# Shaping a nanobody against an anaerobic benzoate catabolism transcriptional regulator

Let's begin with the surface our nanobody covers. It belongs to an anaerobic benzoate catabolism transcriptional regulator from Coriobacteriia, and it is mostly helical, with a few loop residues and a mix of hydrophobic, polar and charged side chains.

Here is the target, which may be one domain of the full protein: MDESRFRNTRIELGSTIKRLRVAQGLSQRKLALMIGMDYSYICNIENGRANASIDALLKIADGLGVRLRDLIP

And here is the starting nanobody: EVQLVESGGGLVQPGGSLRLSCAASGFTFSDSFFSWVRQAPGKGLEWIGRISILGYTAYNPSLKSLVTISRDNSKNTLYLQMNSLRAEDTATYYCAKSRVVVRGGIISEVFDYWGQGTTVTVSS

This is the structural model for those sequences.
Amino acid sequence: MDESRFRNTRIELGSTIKRLRVAQGLSQRKLALMIGMDYSYICNIENGRANASIDALLKIADGLGVRLRDLIP
Amino acid sequence: EVQLVESGGGLVQPGGSLRLSCAASGFTFSDSFFSWVRQAPGKGLEWIGRISILGYTAYNPSLKSLVTISRDNSKNTLYLQMNSLRAEDTATYYCAKSRVVVRGGIISEVFDYWGQGTTVTVSS
């Protein structure tokens, strides 16, 4: 089984989140406070280290002004 | 027909407070993102902030301490609360139905519909 495919998908997802966040002038801490999420969890999601729950991704997408599908590679 | 109608503008003294309203019709308000934007006389557009479907807000850092955006889905109404107003806050204030679009790795904000604006004048 090629686990690198799953890791690559998580990295792409995290990169999209980071680009959207940075484009809006939000730090990880500010995004975390906005949506009531732990900022280390956001950091791990952005760096492809977390298997984010769908609810976490829904909150992130809404906070960033996009739909969930706009985060999914 | 999509409509956004701002109201609540007028003359206010420095240090005063004002709440603007934006009444929406012709679309599903509760499934929409909204932004407030202002334009001072002779100046360009200045983004104030936005509010998400779940009520999460983001603000222009230079205005963050002065403004609060809220929404009432039962009234199809968006609000902008402004406090400690200064002469430089004199502007026409617009609400807009907005969204962020990602296409081919390019991130852009799109304002689908705009209101006519309401004018706020801060003067003694």

We number each chain sequentially, without an antibody numbering scheme. Every structure is a computer prediction, and every outcome is calculated from the modelled interface rather than measured. Each round starts from the best design so far and is compared with it.

## Round 1: Ala58 to Tyr

Changing the binder's Ala58 to Tyr, in CDR2, is predicted to weaken binding, so alanine stays. Tyrosine is much bulkier, but neither design can be placed reliably on the target, so contacts cannot tell us the cause.

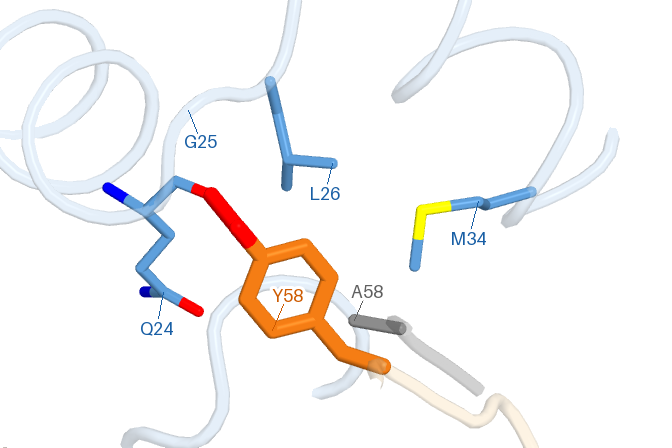
Ala58 to Tyr, with the old side chain gray, the new one orange, and target Gln24, Gly25, Leu26 and Met34 blue. In every panel, a dashed line is a polar contact in that particular model; a bond that most other predictions lack is treated as absent in the text.

## Round 2: Arg50 to Gln

Arg50 to Gln, also in CDR2, scores below the starting design and is dropped. The side chain gets shorter and loses its positive charge, but with the placement still uncertain, we cannot name a lost partner.

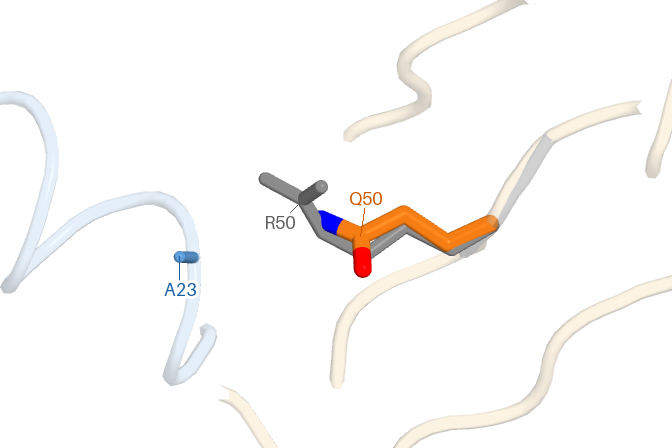
Arg50 to Gln with target Ala23, the old binder laid onto the new pose.

## Round 3: Tyr56 to Phe and Val102 to Leu

Together, Tyr56 to Phe in CDR2 and Val102 to Leu in CDR3 are predicted to strengthen binding, and we carry both forward.

Now we have an interface to read. Phe56 rests against the target's Met34, Ile35 and Asp62, the first two being good hydrophobic partners for a ring. Leu102 just grazes target Thr16, Arg19 and Leu20. Either substitution, or both, could account for the gain.

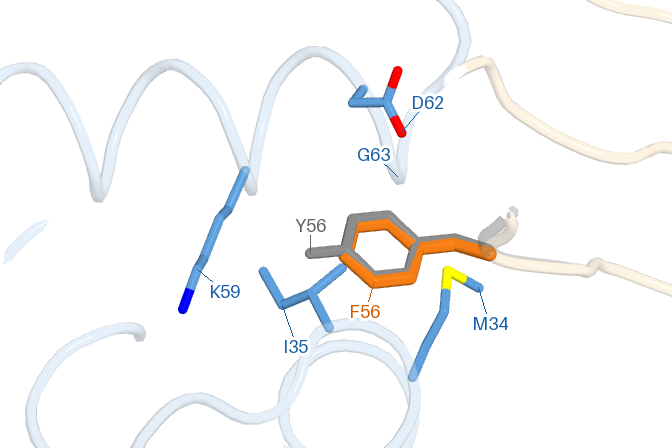
Tyr56 to Phe among target Met34, Ile35, Lys59, Asp62 and Gly63.

## Round 4: Ser52 to Arg and Thr57 to Val

With Ser52 to Arg and Thr57 to Val, both in CDR2, predicted binding is sharply reduced. We keep neither.

Ser52 lies against target Asp62 and hydrogen-bonds to it, while Thr57 only brushes target Met34. The variant has no dependable placement. You might expect arginine to suit an aspartate, but perhaps there is too little room.

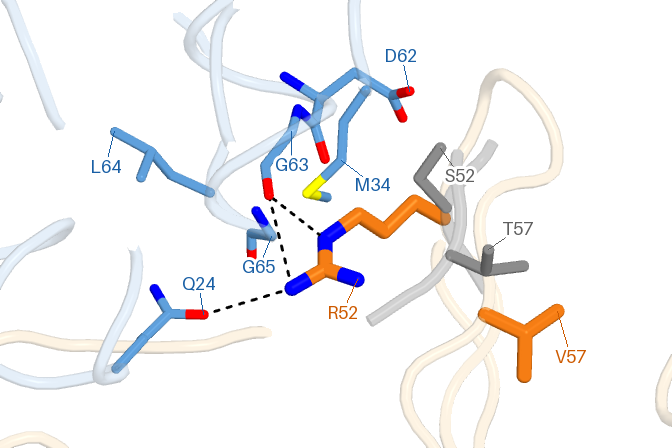
Ser52 to Arg and Thr57 to Val, with target residues including Gln24, Met34 and Asp62.

## Round 5: Leu54 to Val

Leu54 to Val, in CDR2, is predicted to impair binding, so leucine remains. Leu54 leans on target Asp62 and hydrogen-bonds to it through its own backbone. With valine the pose becomes uncertain, possibly because a shorter side chain that branches near the backbone supports this arrangement less well.

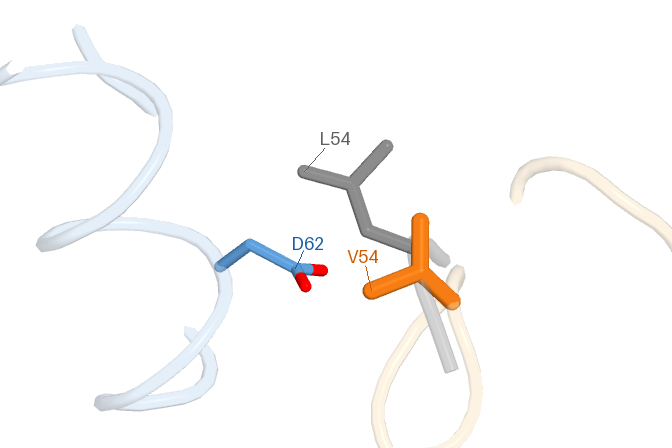
Leu54 to Val beside target Asp62.

## Round 6: Phe56 to Val

Phe56 to Val scores far below the best design so far, and the ring stays. Phenylalanine spans target Met34, Ile35 and Asp62, whereas the valine variant cannot be positioned with confidence. Hydrophobicity alone seems insufficient here: the side chain probably needs reach and breadth too.

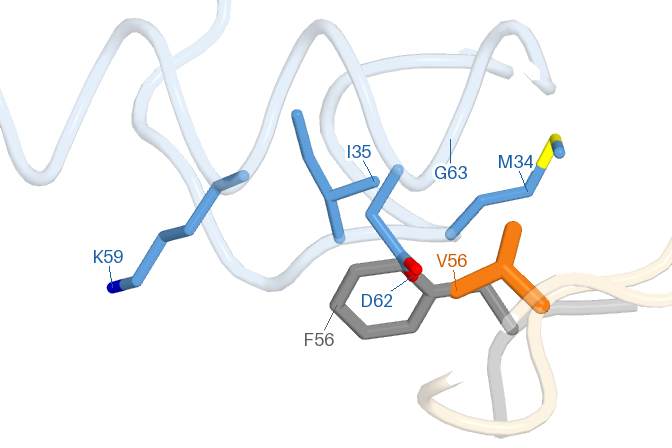
Phe56 to Val with target Met34, Ile35, Lys59, Asp62 and Gly63.

## Round 7: Ser52 to Gly

When we change Ser52 to Gly, predicted binding is improved, and glycine goes forward.

It gives up serine's hydrogen bond and hardly meets target Asp62. Elsewhere, though, binder Phe33 gains contact with target Val66, and binder Arg50 with target Gly65. Removing the side chain may let the surrounding residues settle closer.

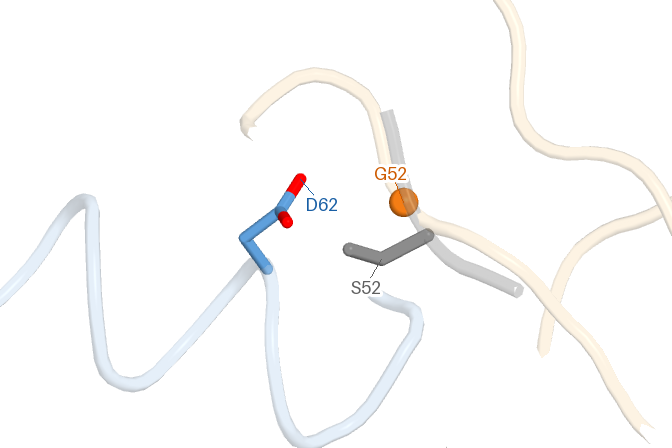
Ser52 to Gly beside target Asp62.

## Round 8: Ile107 to Val

Ile107 to Val, in CDR3, is predicted to improve binding, and we keep it. Isoleucine contacts target Leu20 and Ala23; valine retains both and adds Arg19. The smaller side chain plausibly fits more snugly along this helix.

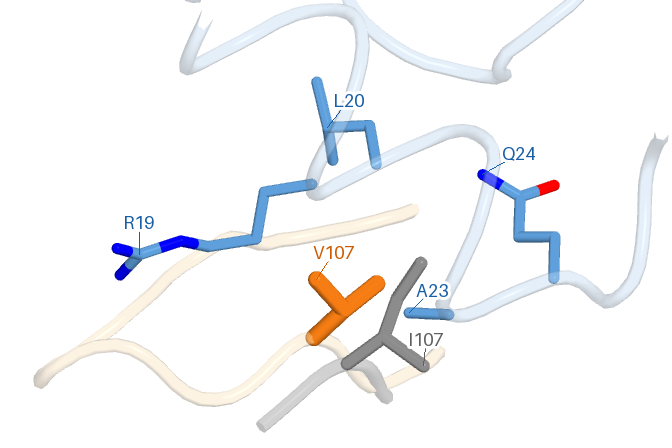
Ile107 to Val with target Arg19, Leu20, Ala23 and Gln24.

## Round 9: Gly52 to Tyr and Leu54 to Arg

Gly52 to Tyr with Leu54 to Arg is predicted to weaken binding greatly, so both are set aside.

The nanobody shifts. Both positions leave target Asp62: Tyr52 hydrogen-bonds to target Gln24 and meets Leu26 and Met34, while Arg54 skims the target from Leu33 to Gly36. Some new contacts form elsewhere, but binder Asp31 loses its salt bridge and hydrogen bond to target Arg67. The added bulk probably cannot fit the earlier pose.

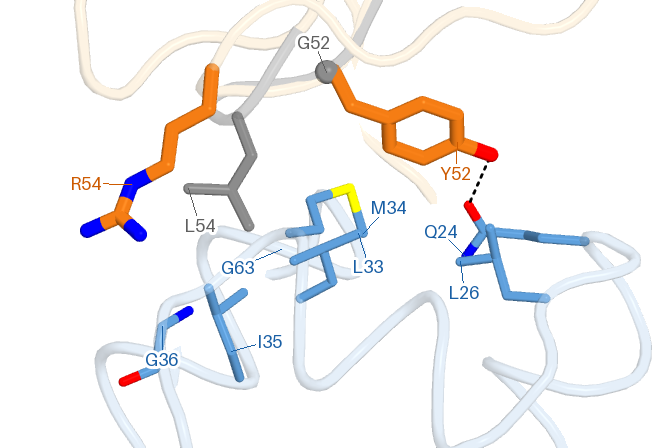
Gly52 to Tyr and Leu54 to Arg, with target residues including Gln24, Leu26 and Met34, the old binder laid onto the new pose.

## Round 10: Phe56 to Tyr

Phe56 to Tyr leaves predicted binding essentially unchanged, so phenylalanine stays.

Both rings contact target Met34, Ile35, Lys59 and Asp62. Tyrosine adds a hydrogen bond to the Ile35 backbone, which may only repay the cost of taking its hydroxyl out of water. This hints that Leu102 matters in round 3, although the surrounding design now differs.

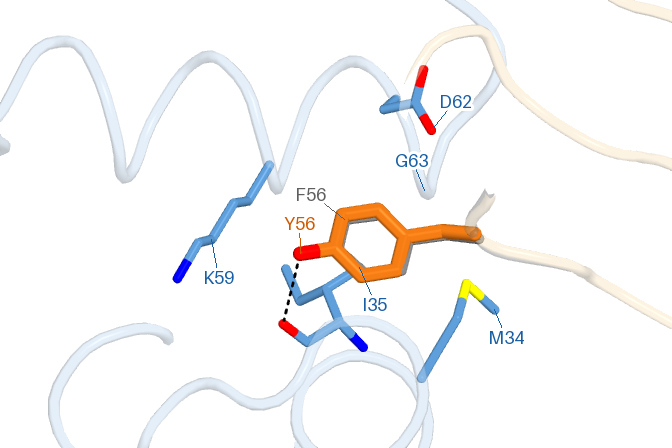
Phe56 to Tyr among target Met34, Ile35, Lys59, Asp62 and Gly63.

## Round 11: Gly105 to Leu

Gly105 to Leu, in CDR3, scores about level with the best design so far and is not adopted. Leucine lies against target Arg19, which glycine scarcely reaches. Extra contact with such a flexible, charged side chain may be worth little.

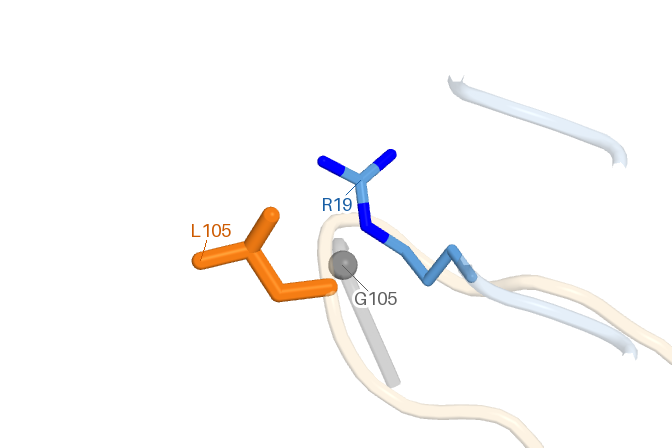
Gly105 to Leu beside target Arg19.

## Round 12: Ile53 to Glu and Phe56 to Tyr

Combine Ile53 to Glu with Phe56 to Tyr in CDR2, and predicted binding is reduced. Neither goes forward.

Glu53 keeps the backbone hydrogen bond to target Asp62 but brings a negative charge close to that aspartate. It also forms a salt bridge with target Arg67, while binder Asp31 loses its own. Since tyrosine alone is neutral, glutamate is the likely cause, perhaps through repulsion and competition.

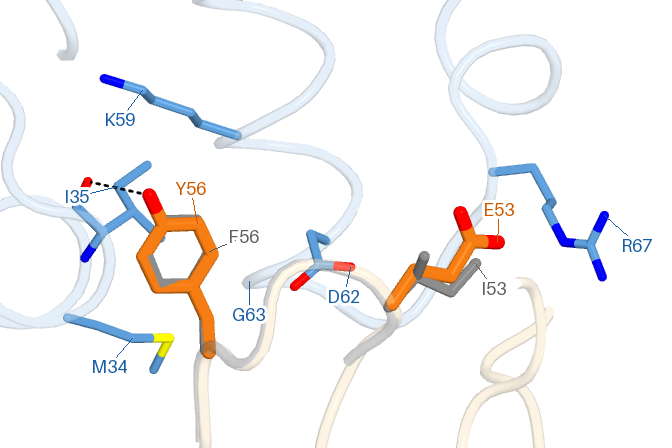
Ile53 to Glu and Phe56 to Tyr, with target residues including Ile35, Asp62 and Arg67.

## Round 13: Gly52 to Ala and Phe56 to Pro

Gly52 to Ala with Phe56 to Pro is predicted to impair binding severely, and we discard the pair.

Alanine makes fuller contact with target Asp62. Proline still meets target Met34 and Ile35, but loses Lys59 and Asp62, including the backbone hydrogen bond to the latter. Proline has no backbone NH to donate, which could explain the damage, though alanine may contribute.

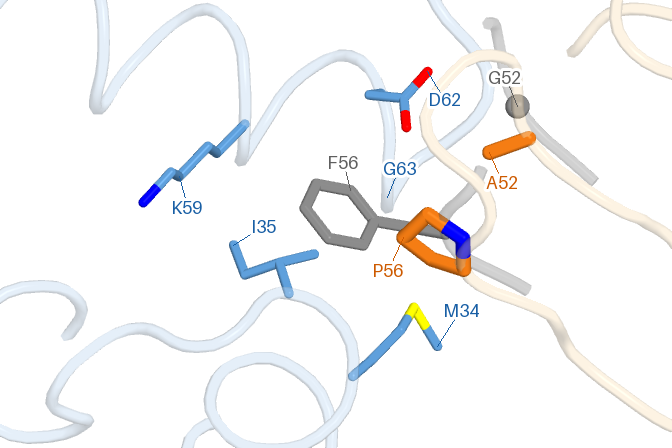
Gly52 to Ala and Phe56 to Pro with target Met34, Ile35, Lys59, Asp62 and Gly63.

## Round 14: Ala58 to Leu and Val101 to Thr

Ala58 to Leu in CDR2, with Val101 to Thr in CDR3, scores above the best design so far. Both are carried forward.

Alanine only brushes target Met34, whereas leucine nestles against both Met34 and Leu26. Binder Ile53 also gains contact with target Arg67, and Phe56 with target Gly63. Position 101 has no consistent target partner before or after, so leucine's hydrophobic fit is the more visible explanation, but we cannot separate the two substitutions.

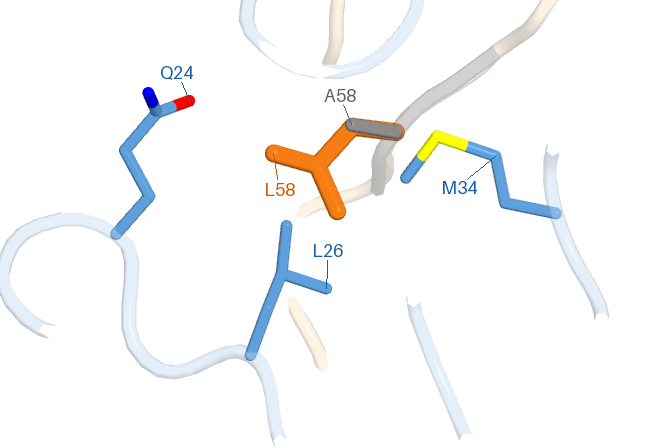
Ala58 to Leu with target Gln24, Leu26 and Met34.

## Round 15: Arg50 to Tyr and Leu58 to Trp

With the binder's Arg50 to Tyr and Leu58 to Trp, predicted binding is greatly reduced, so neither stays.

Arg50 hydrogen-bonds to target Gln24 and the backbones of Gly63 and Leu64, while the leucine covers target Leu26 and Met34. The variant has no trustworthy pose. Lost hydrogen bonds, crowding by tryptophan, or both could be responsible.

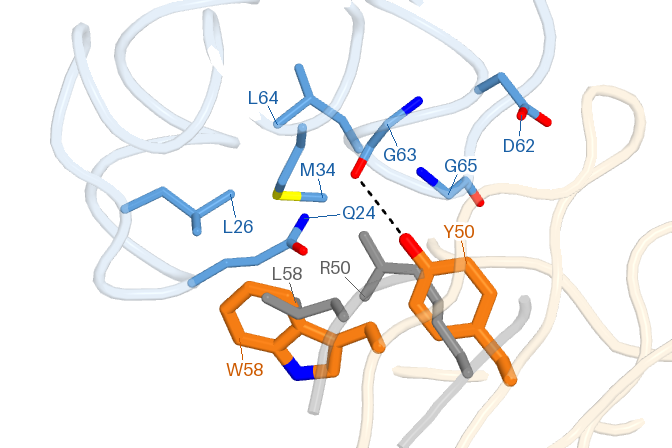
Arg50 to Tyr and Leu58 to Trp, with target residues including Gln24, Leu26, Met34, Gly63 and Leu64.

## Round 16: Ile53 to Lys and Thr57 to Phe

Ile53 to Lys with Thr57 to Phe is predicted to weaken binding, and both are dropped.

Lysine preserves the backbone hydrogen bond to target Asp62 but loses contact with target Arg67, and binder Asp31 loses its backbone hydrogen bond to that arginine. Another positive charge may be unwelcome here. Phe57, like threonine, only grazes target Met34, so its part is unclear.

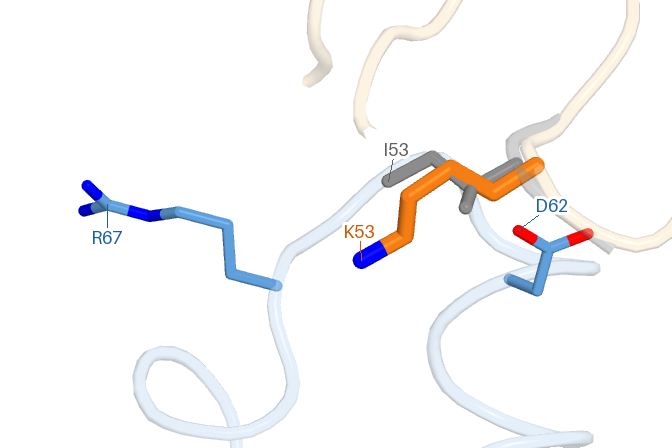
Ile53 to Lys with target Asp62 and Arg67.

## Round 17: Phe33 to Asn and Leu54 to Gln

Phe33 to Asn in CDR1, with Leu54 to Gln in CDR2, scores below the best design so far. We keep neither.

Position 33 trades ring contacts with target Asp62, Gly65 and Val66 for a hydrogen bond to the Gly65 backbone. Gln54 retains target Asp62 and hydrogen-bonds to the backbone of the target's Leu58, but loses Lys59. Binder Ile53 also parts from target Arg67. The new hydrogen bonds apparently fail to make up for the lost packing.

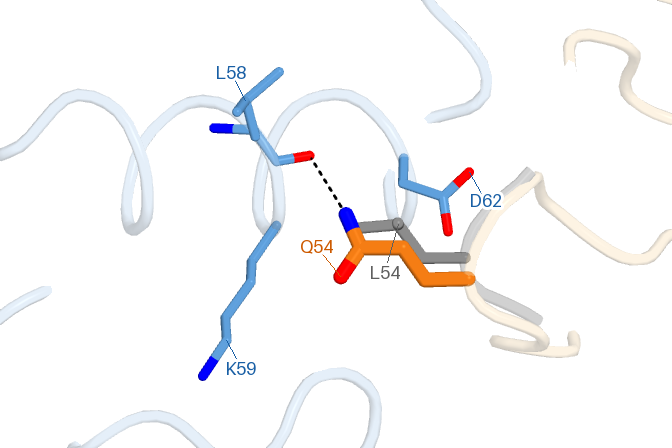
Leu54 to Gln with target Leu58, Lys59 and Asp62.

## The best design overall

The best design comes from round 14: EVQLVESGGGLVQPGGSLRLSCAASGFTFSDSFFSWVRQAPGKGLEWIGRIGILGFTLYNPSLKSLVTISRDNSKNTLYLQMNSLRAEDTATYYCAKSRVTLRGGIVSEVFDYWGQGTTVTVSS

It carries Ser52 to Gly, Tyr56 to Phe, Ala58 to Leu, Val101 to Thr, Val102 to Leu and Ile107 to Val. It scores far above the start, and its interface is predicted with confidence.

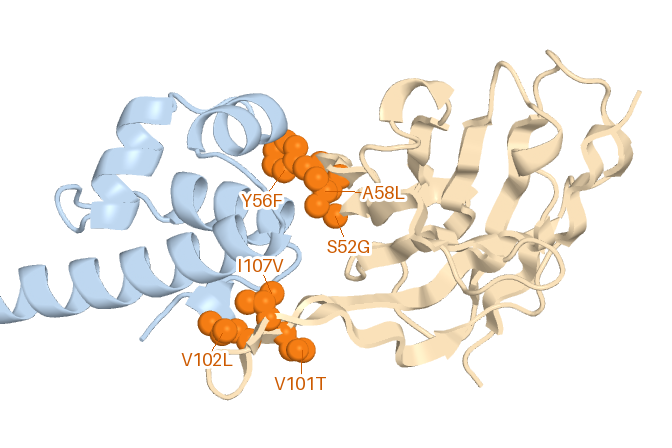
The whole final complex, with the target pale blue, the binder pale orange and the side chains that differ from the start as orange spheres.

## What this target wants from a binder

The predictions favor a CDR2 fitted closely around target Asp62, with hydrogen bonds from the binder's backbone. They prefer glycine at 52, isoleucine at 53, leucine at 54, and an aromatic ring at 56, either Phe or Tyr, against target Met34 and Ile35. A medium-sized hydrophobic residue at binder position 58 appears to suit target Leu26 and Met34.

Around this core, binder Arg50 supplies hydrogen bonds, Asp31 pairs with target Arg67, and Phe33 and Val100 cover target Gly65 and Val66. Aliphatic side chains at binder positions 102 and 107, leucine and valine, meet the target helix at Arg19 and Leu20.

The predictions disfavor losing the ring at 56, shortening Leu54 or replacing Arg50. They also lean against large aromatics at 58, bulk at 52, either charge at 53 and polar replacements at 33 and 54, though much of that evidence comes from paired substitutions. On this surface, a close fit seems to count for more than an extra hydrogen bond.